# Edits to a nanobody against a gamma-butyrobetaine hydroxylase-like domain

A lone tryptophan was the only helical residue in a site otherwise built from strands and loops. The site belonged to the target, a gamma-butyrobetaine hydroxylase-like N-terminal domain-containing protein from Pseudomonadota, and the binder was a nanobody of 113 residues. All structures and binding effects described here were computed, and none was measured.

Target sequence: MAGLNPGTPIPVEIKLHNKSRIVELAFENDERYELTYEFLRVFTPSAEARGHGAGQETLQVGKRDVEIVTIEPVGNYAIKPVFSDGHESGLYSWDILYTLCANRDALWQAYLDKLKAEGGSRDPSECRPEATKPPPSCGSGKR

Starting nanobody: QVQLQESGGGLVQPGGSLRLSCAASGTISADNSLGWYRQAPGKERELVASIFGGTTRLYAESVEGRFTISRDNVKNTLYLQMNSLKPEDTAMYYCRDYDTNSWGQGTQVTVSS

Co-folded model of the target and the binder:
Amino acid sequence: MAGLNPGTPIPVEIKLHNKSRIVELAFENDERYELTYEFLRVFTPSAEARGHGAGQETLQVGKRDVEIVTIEPVGNYAIKPVFSDGHESGLYSWDILYTLCANRDALWQAYLDKLKAEGGSRDPSECRPEATKPPPSCGSGKR
Amino acid sequence: QVQLQESGGGLVQPGGSLRLSCAASGTISADNSLGWYRQAPGKERELVASIFGGTTRLYAESVEGRFTISRDNVKNTLYLQMNSLKPEDTAMYYCRDYDTNSWGQGTQVTVSS
Repeated sequence: MAGLNPGTPIPVEIKLHNKSRIVELAFENDERYELTYEFLRVFTPSAEARGHGAGQETLQVGKRDVEIVTIEPVGNYAIKPVFSDGHESGLYSWDILYTLCANRDALWQAYLDKLKAEGGSRDPSECRPEATKPPPSCGSGKR
Repeated sequence: QVQLQESGGGLVQPGGSLRLSCAASGTISADNSLGWYRQAPGKERELVASIFGGTTRLYAESVEGRFTISRDNVKNTLYLQMNSLKPEDTAMYYCRDYDTNSWGQGTQVTVSS
């Protein structure tokens, strides 16, 4: 059941902290987590970011300063954040949100390792013309 | 079709309280997502609070701890309890049903000394 895992805690409260770019999530099991806007953007469940199979994932770069413009509900089981770079195709079900929260540190470290291995950067300024090599997915994947 | 009608706005002193209501003319499922937005003069409409899927509450940072969103499924009514009101809360307040993308016509809240 995609996005409908019956044993997964459901969020009871979501708070947006725009100055610090953090989403605070409180779950029904009394667990509380903070995810950065960048983290959510990087780990988007969007098909565009995941590609069509193993080894086709698009490394998300240049997302350090991304903002969340708004959050829309999808059915009774998911949210769709609208990001400042125009990305709005990620549907974050309750079980995806919980999995991201529970594995936050490991996922972030794996992302940093991949950035290093592929020569990518978190900073939008690394997309400037004088850079020796543009990072993958520079320009937010709108292209 | 769902038609939404807000009420409960008015003039209130800083630090005061108001309770806004949003009555629906049709049947709203207990699982519908509903929300409150506001628009001050010269500003864009902004989210205030939402209930997603009947269970998850979302609050804008500016109203956290002061406003409480709730719903009464028997009366088909969405509420916004607004406490510790500030002049910055002055705006036209709108109710939205996300599932039908329906909006009410708004109710004015004015917080002034």

Residues were numbered sequentially along each chain, without an antibody numbering scheme. In the starting model, the nanobody's CDR2 ran alongside a target strand, with binder R57 and Y59 making backbone hydrogen bonds to the stretch from V12 to I14. Binder F52 and L58 met a neighbouring nonpolar patch, while CDR3 reached target E72 and P73. Each design was made from the running best and compared with it.

## A30P and T55R

Binder A30, in CDR1, had no stable contact with the target, and T55, in CDR2, only grazed target I10 and V12. Changing them to proline and arginine was predicted to improve binding, and both edits were carried forward.

R55 lay against target I10 and formed a salt bridge with E28, a fitting role for a long aliphatic stem with a charged tip. P30 made no lasting contact but may have stiffened its loop. The two contributions could not be separated.

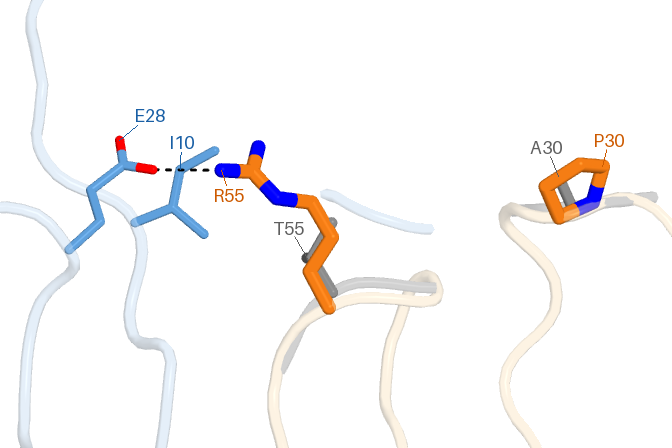
T55R and A30P with target I10 and E28, showing old side chains in gray, new ones in orange and target residues in blue. Only one of the repeated predictions is pictured each time, with dashes for its possible hydrogen bonds; some don't hold up in repeat predictions, and the text doesn't count them.

## F52L and R55L

Leucine replaced both binder F52, which rested on target I71, P73 and I79, and binder R55, which engaged I10 and E28. This design was expected to be a weaker binder and was set aside.

L52 touched target P73 and W94, while L55 kept I10 but could not pair with E28. Binder S33 left P73 and formed hydrogen bonds to target G75 and N76. These bonds apparently did not offset the altered packing and missing charge, though neither edit could be singled out.

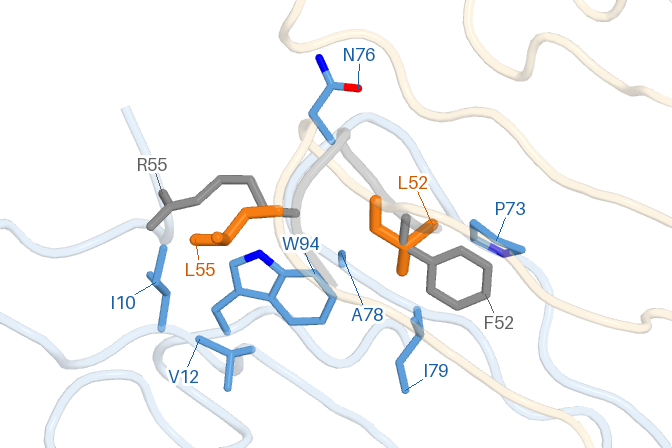
F52L and R55L with target I10, P73, I79 and W94.

## L58V and R96Y

Binder L58, seated against target I14 and I71, became valine, and R96, the CDR3 salt-bridge partner of target E72, became tyrosine. Predicted binding was essentially unchanged, and the running best was retained.

V58 reached the same isoleucines, whereas Y96 found no consistent partner. The salt bridge may have contributed little, as is common for exposed ion pairs, unless the valine compensated for its loss.

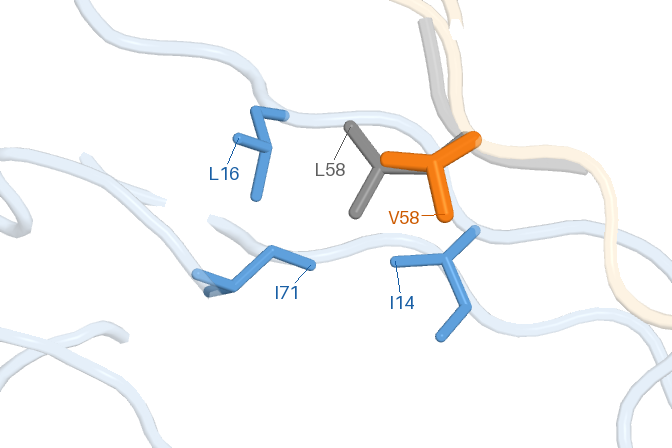
L58V with target I14, L16 and I71.

## S33L and G53Y

This design put leucine at binder S33, which touched target P73, and tyrosine at G53, which skimmed target N76. The modelled interface deteriorated sharply, and neither edit was kept.

L33 stayed on P73, and Y53 both packed against N76 and hydrogen-bonded to it. Elsewhere, binder F52 and T56 gained contact with target W94, but F52 lost I71 and binder E64 lost its salt bridge to K15. The added bulk may have shifted the nanobody into a poorer fit.

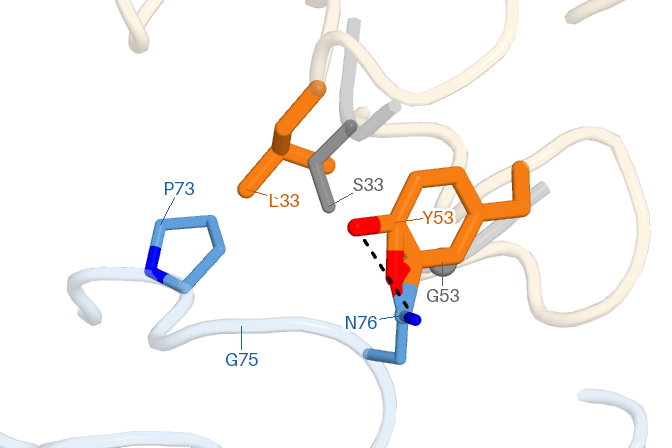
S33L and G53Y with target P73, G75 and N76.

## S33F and R57I

Binder S33, against target P73, was changed to phenylalanine, and R57, whose backbone paired with target V12 and I14, to isoleucine. The edits were predicted to destabilize the complex greatly and were discarded.

The nanobody could not be placed reliably, so no new contacts could be interpreted. Together with the preceding design, this suggested limited room at position 33, although R57I could also have been responsible.

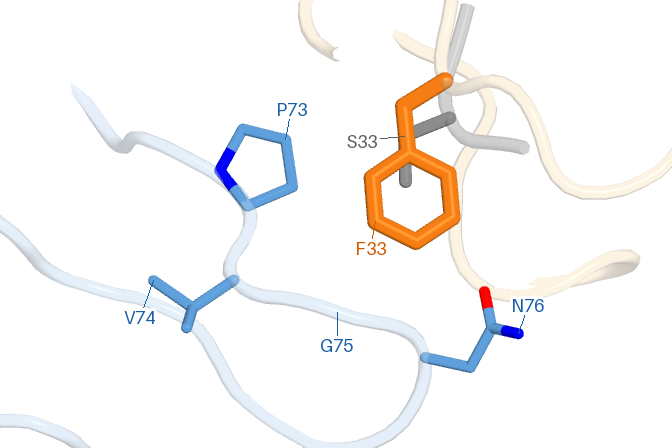
S33F with target P73, V74, G75 and N76.

## T56S and L58M

Binder T56 hydrogen-bonded to the backbone of target P11 and nestled against P11 and I14, while L58 covered target I14 and I71. Their replacement by serine and methionine was predicted to impair binding severely, leaving the running best in place.

S56 preserved the hydrogen bond but lost the packing. M58 kept the leucine's partners, and binder F52 gained contact with I14. Loss of the threonine methyl group was the likeliest cause, though a cost from the more flexible methionine was not excluded.

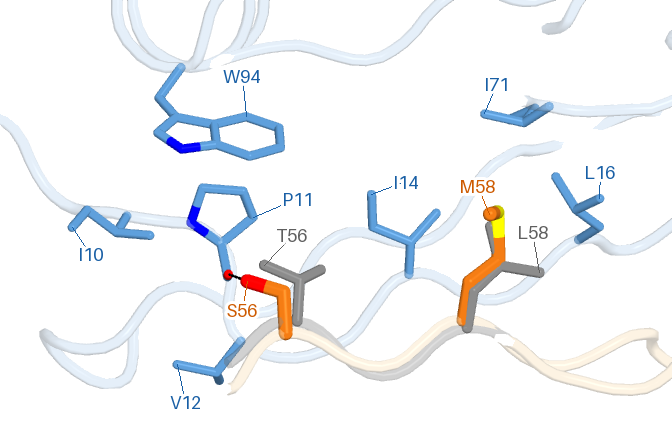
T56S and L58M with target P11, I14, I71 and W94.

## F52W and R55H

Tryptophan replaced binder F52 on target I71, P73 and I79, and histidine replaced R55 beside target I10 and E28. The result was expected to be a much weaker binder and was not pursued.

W52 added target I14 and E72 to the existing contacts, and H55 touched I10 without a salt bridge. Binder Y59 lost a backbone hydrogen bond to target L16 that was present in the running best. The larger ring may have gained its contacts by prying at the paired strands, but its effect was not isolated.

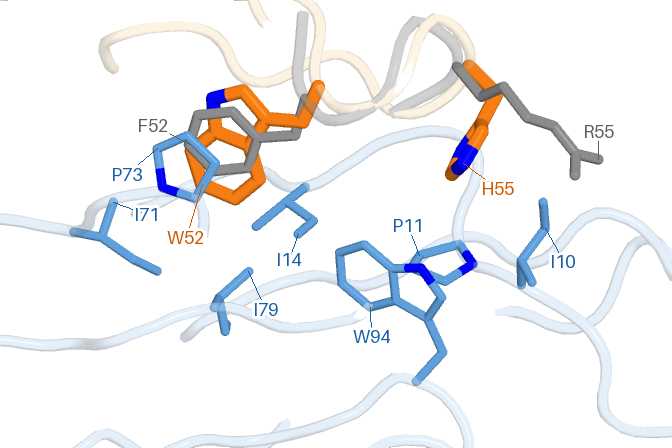
F52W and R55H with target I10, I14, I71, P73 and I79.

## F52L and Y98F

Binder F52, on target I71, P73 and I79, again became leucine, this time with phenylalanine replacing binder Y98, which also leaned on P73. The modelled interface deteriorated, and the edits were dropped.

F98 kept its contact, and L52 again settled on target P73 and W94. Binder Y59 and E61 both lost backbone hydrogen bonds to target L16. Two unfavourable designs now shared F52L, suggesting that leucine's shape suited this position poorly.

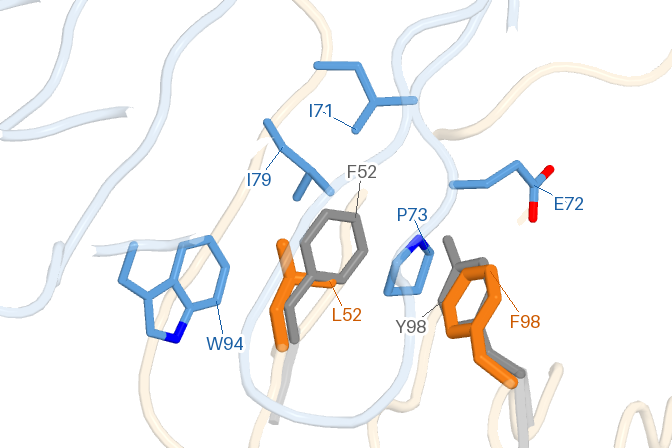
F52L and Y98F with target I71, P73, I79 and W94.

## F52I and Y59R

Isoleucine took the place of binder F52 against target I71, P73 and I79. Arginine replaced binder Y59, whose backbone bonded to target I14 and L16. Together the edits were predicted to stabilize the complex, and this design became the running best.

I52 contacted target P73, N76 and W94. R59 kept the backbone pairing and formed a salt bridge with target E13, though near the like-charged K15. Binder T56 gained W94, binder S33 traded P73 for a hydrogen bond to the G75 backbone, and binder E64 lost K15.

Isoleucine gave up I71 and I79 just as leucine had, so those losses alone could not explain the earlier outcomes. Its branching near the backbone may have fitted better, or the gain may have come from R59.

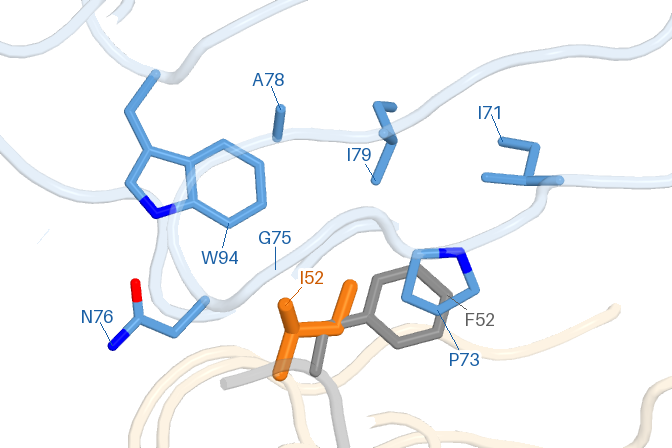
F52I with target I71, P73, N76, I79 and W94.

## R55I and R59Y

Binder R55 and R59, which formed salt bridges with target E28 and E13 respectively, became isoleucine and tyrosine. The design was expected to bind about as well as the running best, which kept both arginines.

I55 rested on target I10, and Y59 retained backbone pairing only with I14. Binder D31 and S33 gained hydrogen bonds to target N76, while binder E61 lost its bonds to L16 and K19 but packed against L16. Either the new contacts balanced the losses or the salt bridges were worth little.

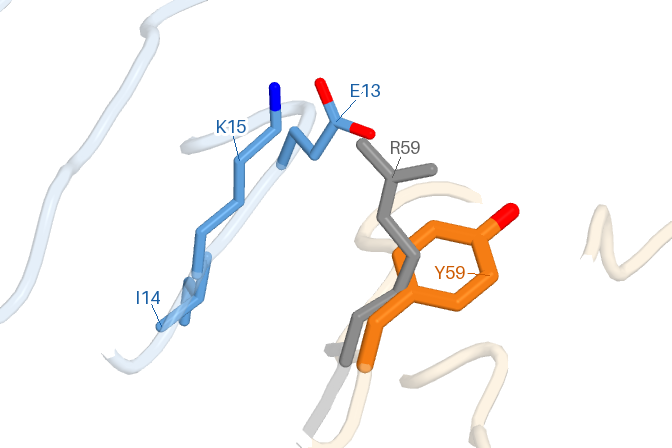
R59Y with target E13, I14 and K15.

## L58Y and R59K

Tyrosine replaced binder L58 on target I14 and I71, and lysine replaced R59, which engaged target E13 and the backbone of I14 and L16. The modelled interface was neither better nor worse overall, and the edits were not adopted.

Y58 extended the packing to L16, while K59 only brushed I14. Binder Y37 gained a hydrogen bond to target E72, binder L47 reached P73, and binder E61 exchanged bonds to L16 and K19 for bonding to N18. Broader packing plausibly compensated for looser strand pairing.

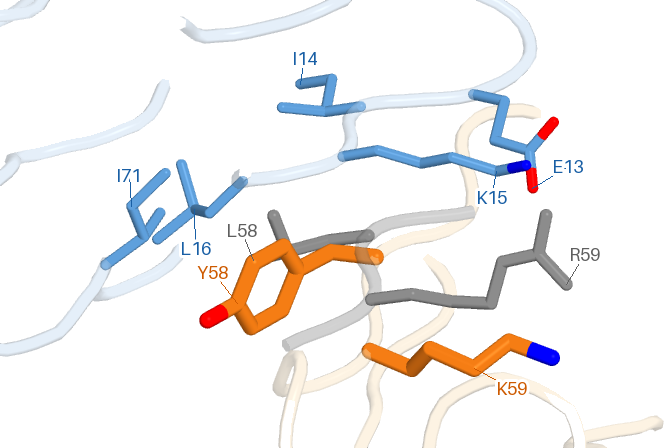
L58Y and R59K with target E13, I14, K15, L16 and I71.

## G54P and R59F

Binder G54, which had no persistent target contact, became proline. Binder R59, paired with target E13 and close to K15, became phenylalanine. This design was expected to be a stronger binder and took over as the running best.

F59 lay across target E13 and K15 and maintained the backbone bonds to I14 and L16. A neutral ring could cover the aliphatic parts of both side chains without repelling the lysine. However, the similar tyrosine had brought no gain alongside R55I, and P54, though without a steady contact, may have helped by restricting the CDR2 turn.

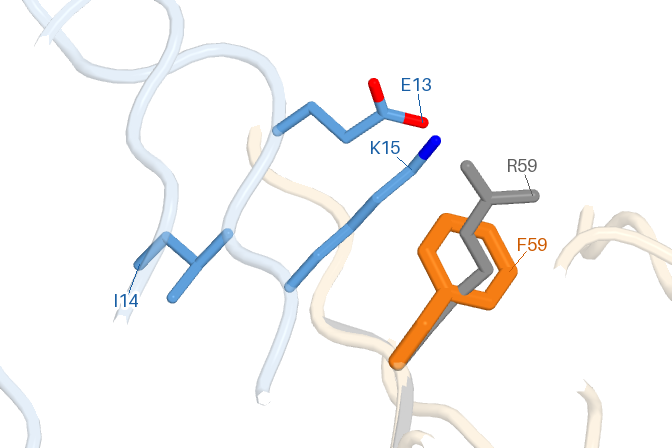
R59F with target E13, I14 and K15.

## S50Y and T56R

Binder S50, in marginal contact with target P73, became tyrosine. Arginine replaced T56, which bonded to the target's P11 backbone and sat among P11, I14 and W94. The edits were predicted to impair binding substantially and were rejected.

Y50 and binder S33 both packed against P73, but R56 only skimmed target P11 and V12. Arginine was probably too long and polar for the threonine's niche, although crowding by Y50 may have added to the cost.

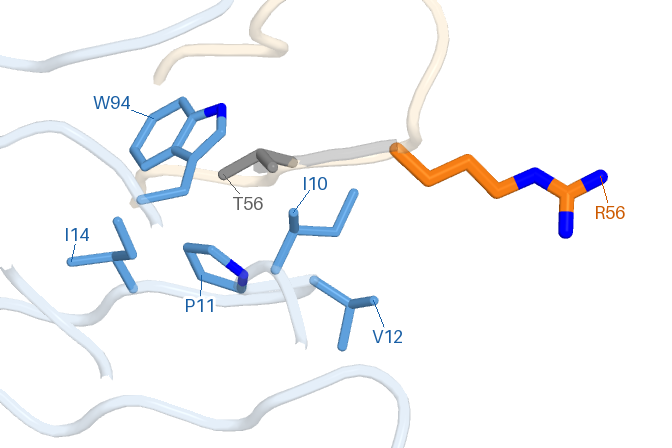
T56R with target P11, V12, I14 and W94.

## G53N and R57M

Asparagine replaced binder G53, at the fringe of target N76, and methionine replaced R57, the backbone partner of target V12 and I14. The pair was predicted to destabilize the complex, so the running best stood.

M57 preserved the backbone bonds and N53 rested against N76, but binder S33 lost its hydrogen bond to target G75. As with G53Y, a side chain here may have disturbed the fit against the target loop. An effect of removing R57 remained possible.

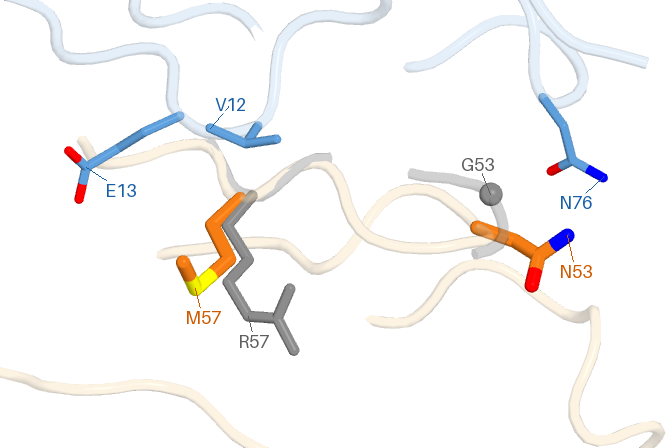
R57M and G53N with target V12, E13 and N76.

## R55K and T56V

Binder R55, by now only lightly touching target P11 and V12, became lysine. T56, bonded to the target's P11 backbone and packed among P11, I14 and W94, became valine. Predicted binding stayed about the same, and the edits were not carried forward.

K55 formed a salt bridge with target E28, and V56 kept the packing without the hydrogen bond. Serine had done the reverse in a design that fared far worse. This suggested that shape mattered more than the hydroxyl at position 56, although K55 could have masked a loss.

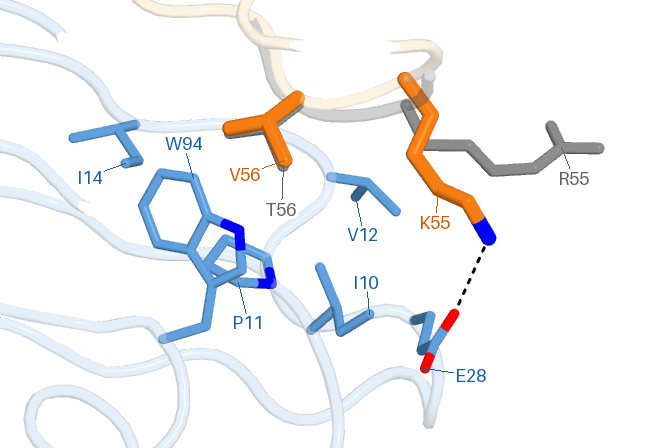
T56V and R55K with target P11, I14, E28 and W94.

## S50G and F59T

Glycine replaced binder S50, which scarcely reached target P73, and threonine replaced F59, which covered target E13 and K15. The modelled interface deteriorated, and the design was set aside.

G50 had no stable contact, and binder S33 regained P73. T59 held the backbone bonds to target I14 and L16 but no longer covered E13 and K15. Lost side-chain packing was a plausible cause, as was added flexibility from the glycine.

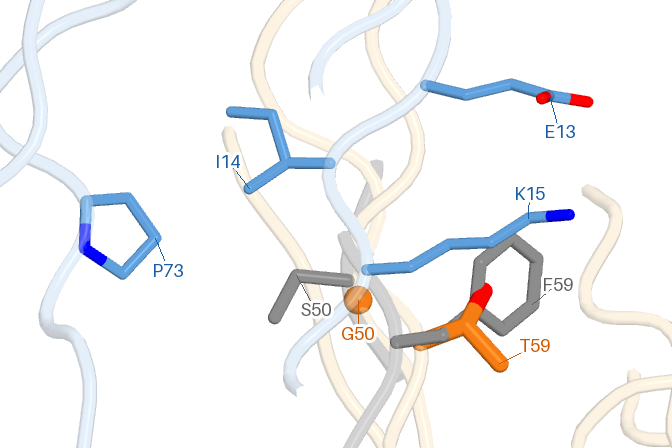
F59T and S50G with target E13, I14, K15 and P73.

## The final design

The best design overall arose from G54P and R59F. Relative to the starting nanobody it carried A30P, F52I, G54P, T55R and Y59F. It was expected to be a much stronger binder, and its interface was modelled with confidence.

Final sequence: QVQLQESGGGLVQPGGSLRLSCAASGTISPDNSLGWYRQAPGKERELVASIIGPRTRLFAESVEGRFTISRDNVKNTLYLQMNSLKPEDTAMYYCRDYDTNSWGQGTQVTVSS

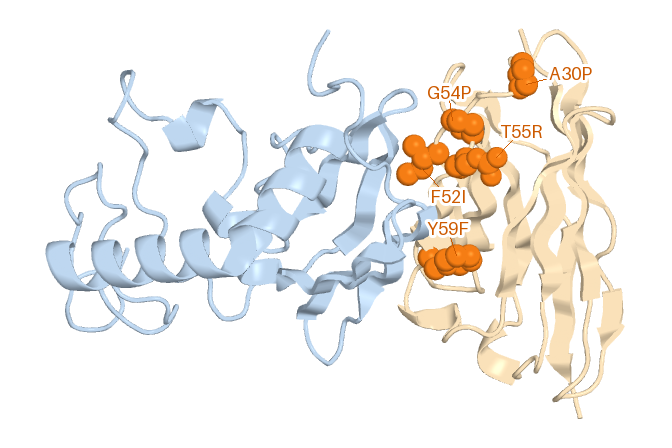
The whole final complex, with the target in pale blue, the binder in pale orange and the side chains that differ from the start as orange spheres.

## What the predictions favoured

The predictions favoured a binder that paired its backbone with the target strand from V12 to L16, through binder positions 57, 59 and 61, and placed nonpolar side chains alongside it. Position 56 suited a compact, beta-branched threonine or valine against target P11, I14 and W94. The best combination had isoleucine at 52 against target P73 and W94, phenylalanine at 59 across target E13 and K15, and prolines at the non-contacting positions 30 and 54. Position 58 accepted leucine, valine or tyrosine over target I14 and I71, while salt bridges from binder 55 and 96 appeared replaceable.

The predictions disfavoured designs with bulky residues at binder 33, a side chain at 53, leucine or tryptophan at 52, serine or arginine at 56, or threonine at 59. Designs that replaced binder S50 or R57 also fared worse. Because the edits came in pairs, each preference was an inference, but extra contacts generally brought no predicted gain when they came at the expense of the strand pairing or the packing at position 56.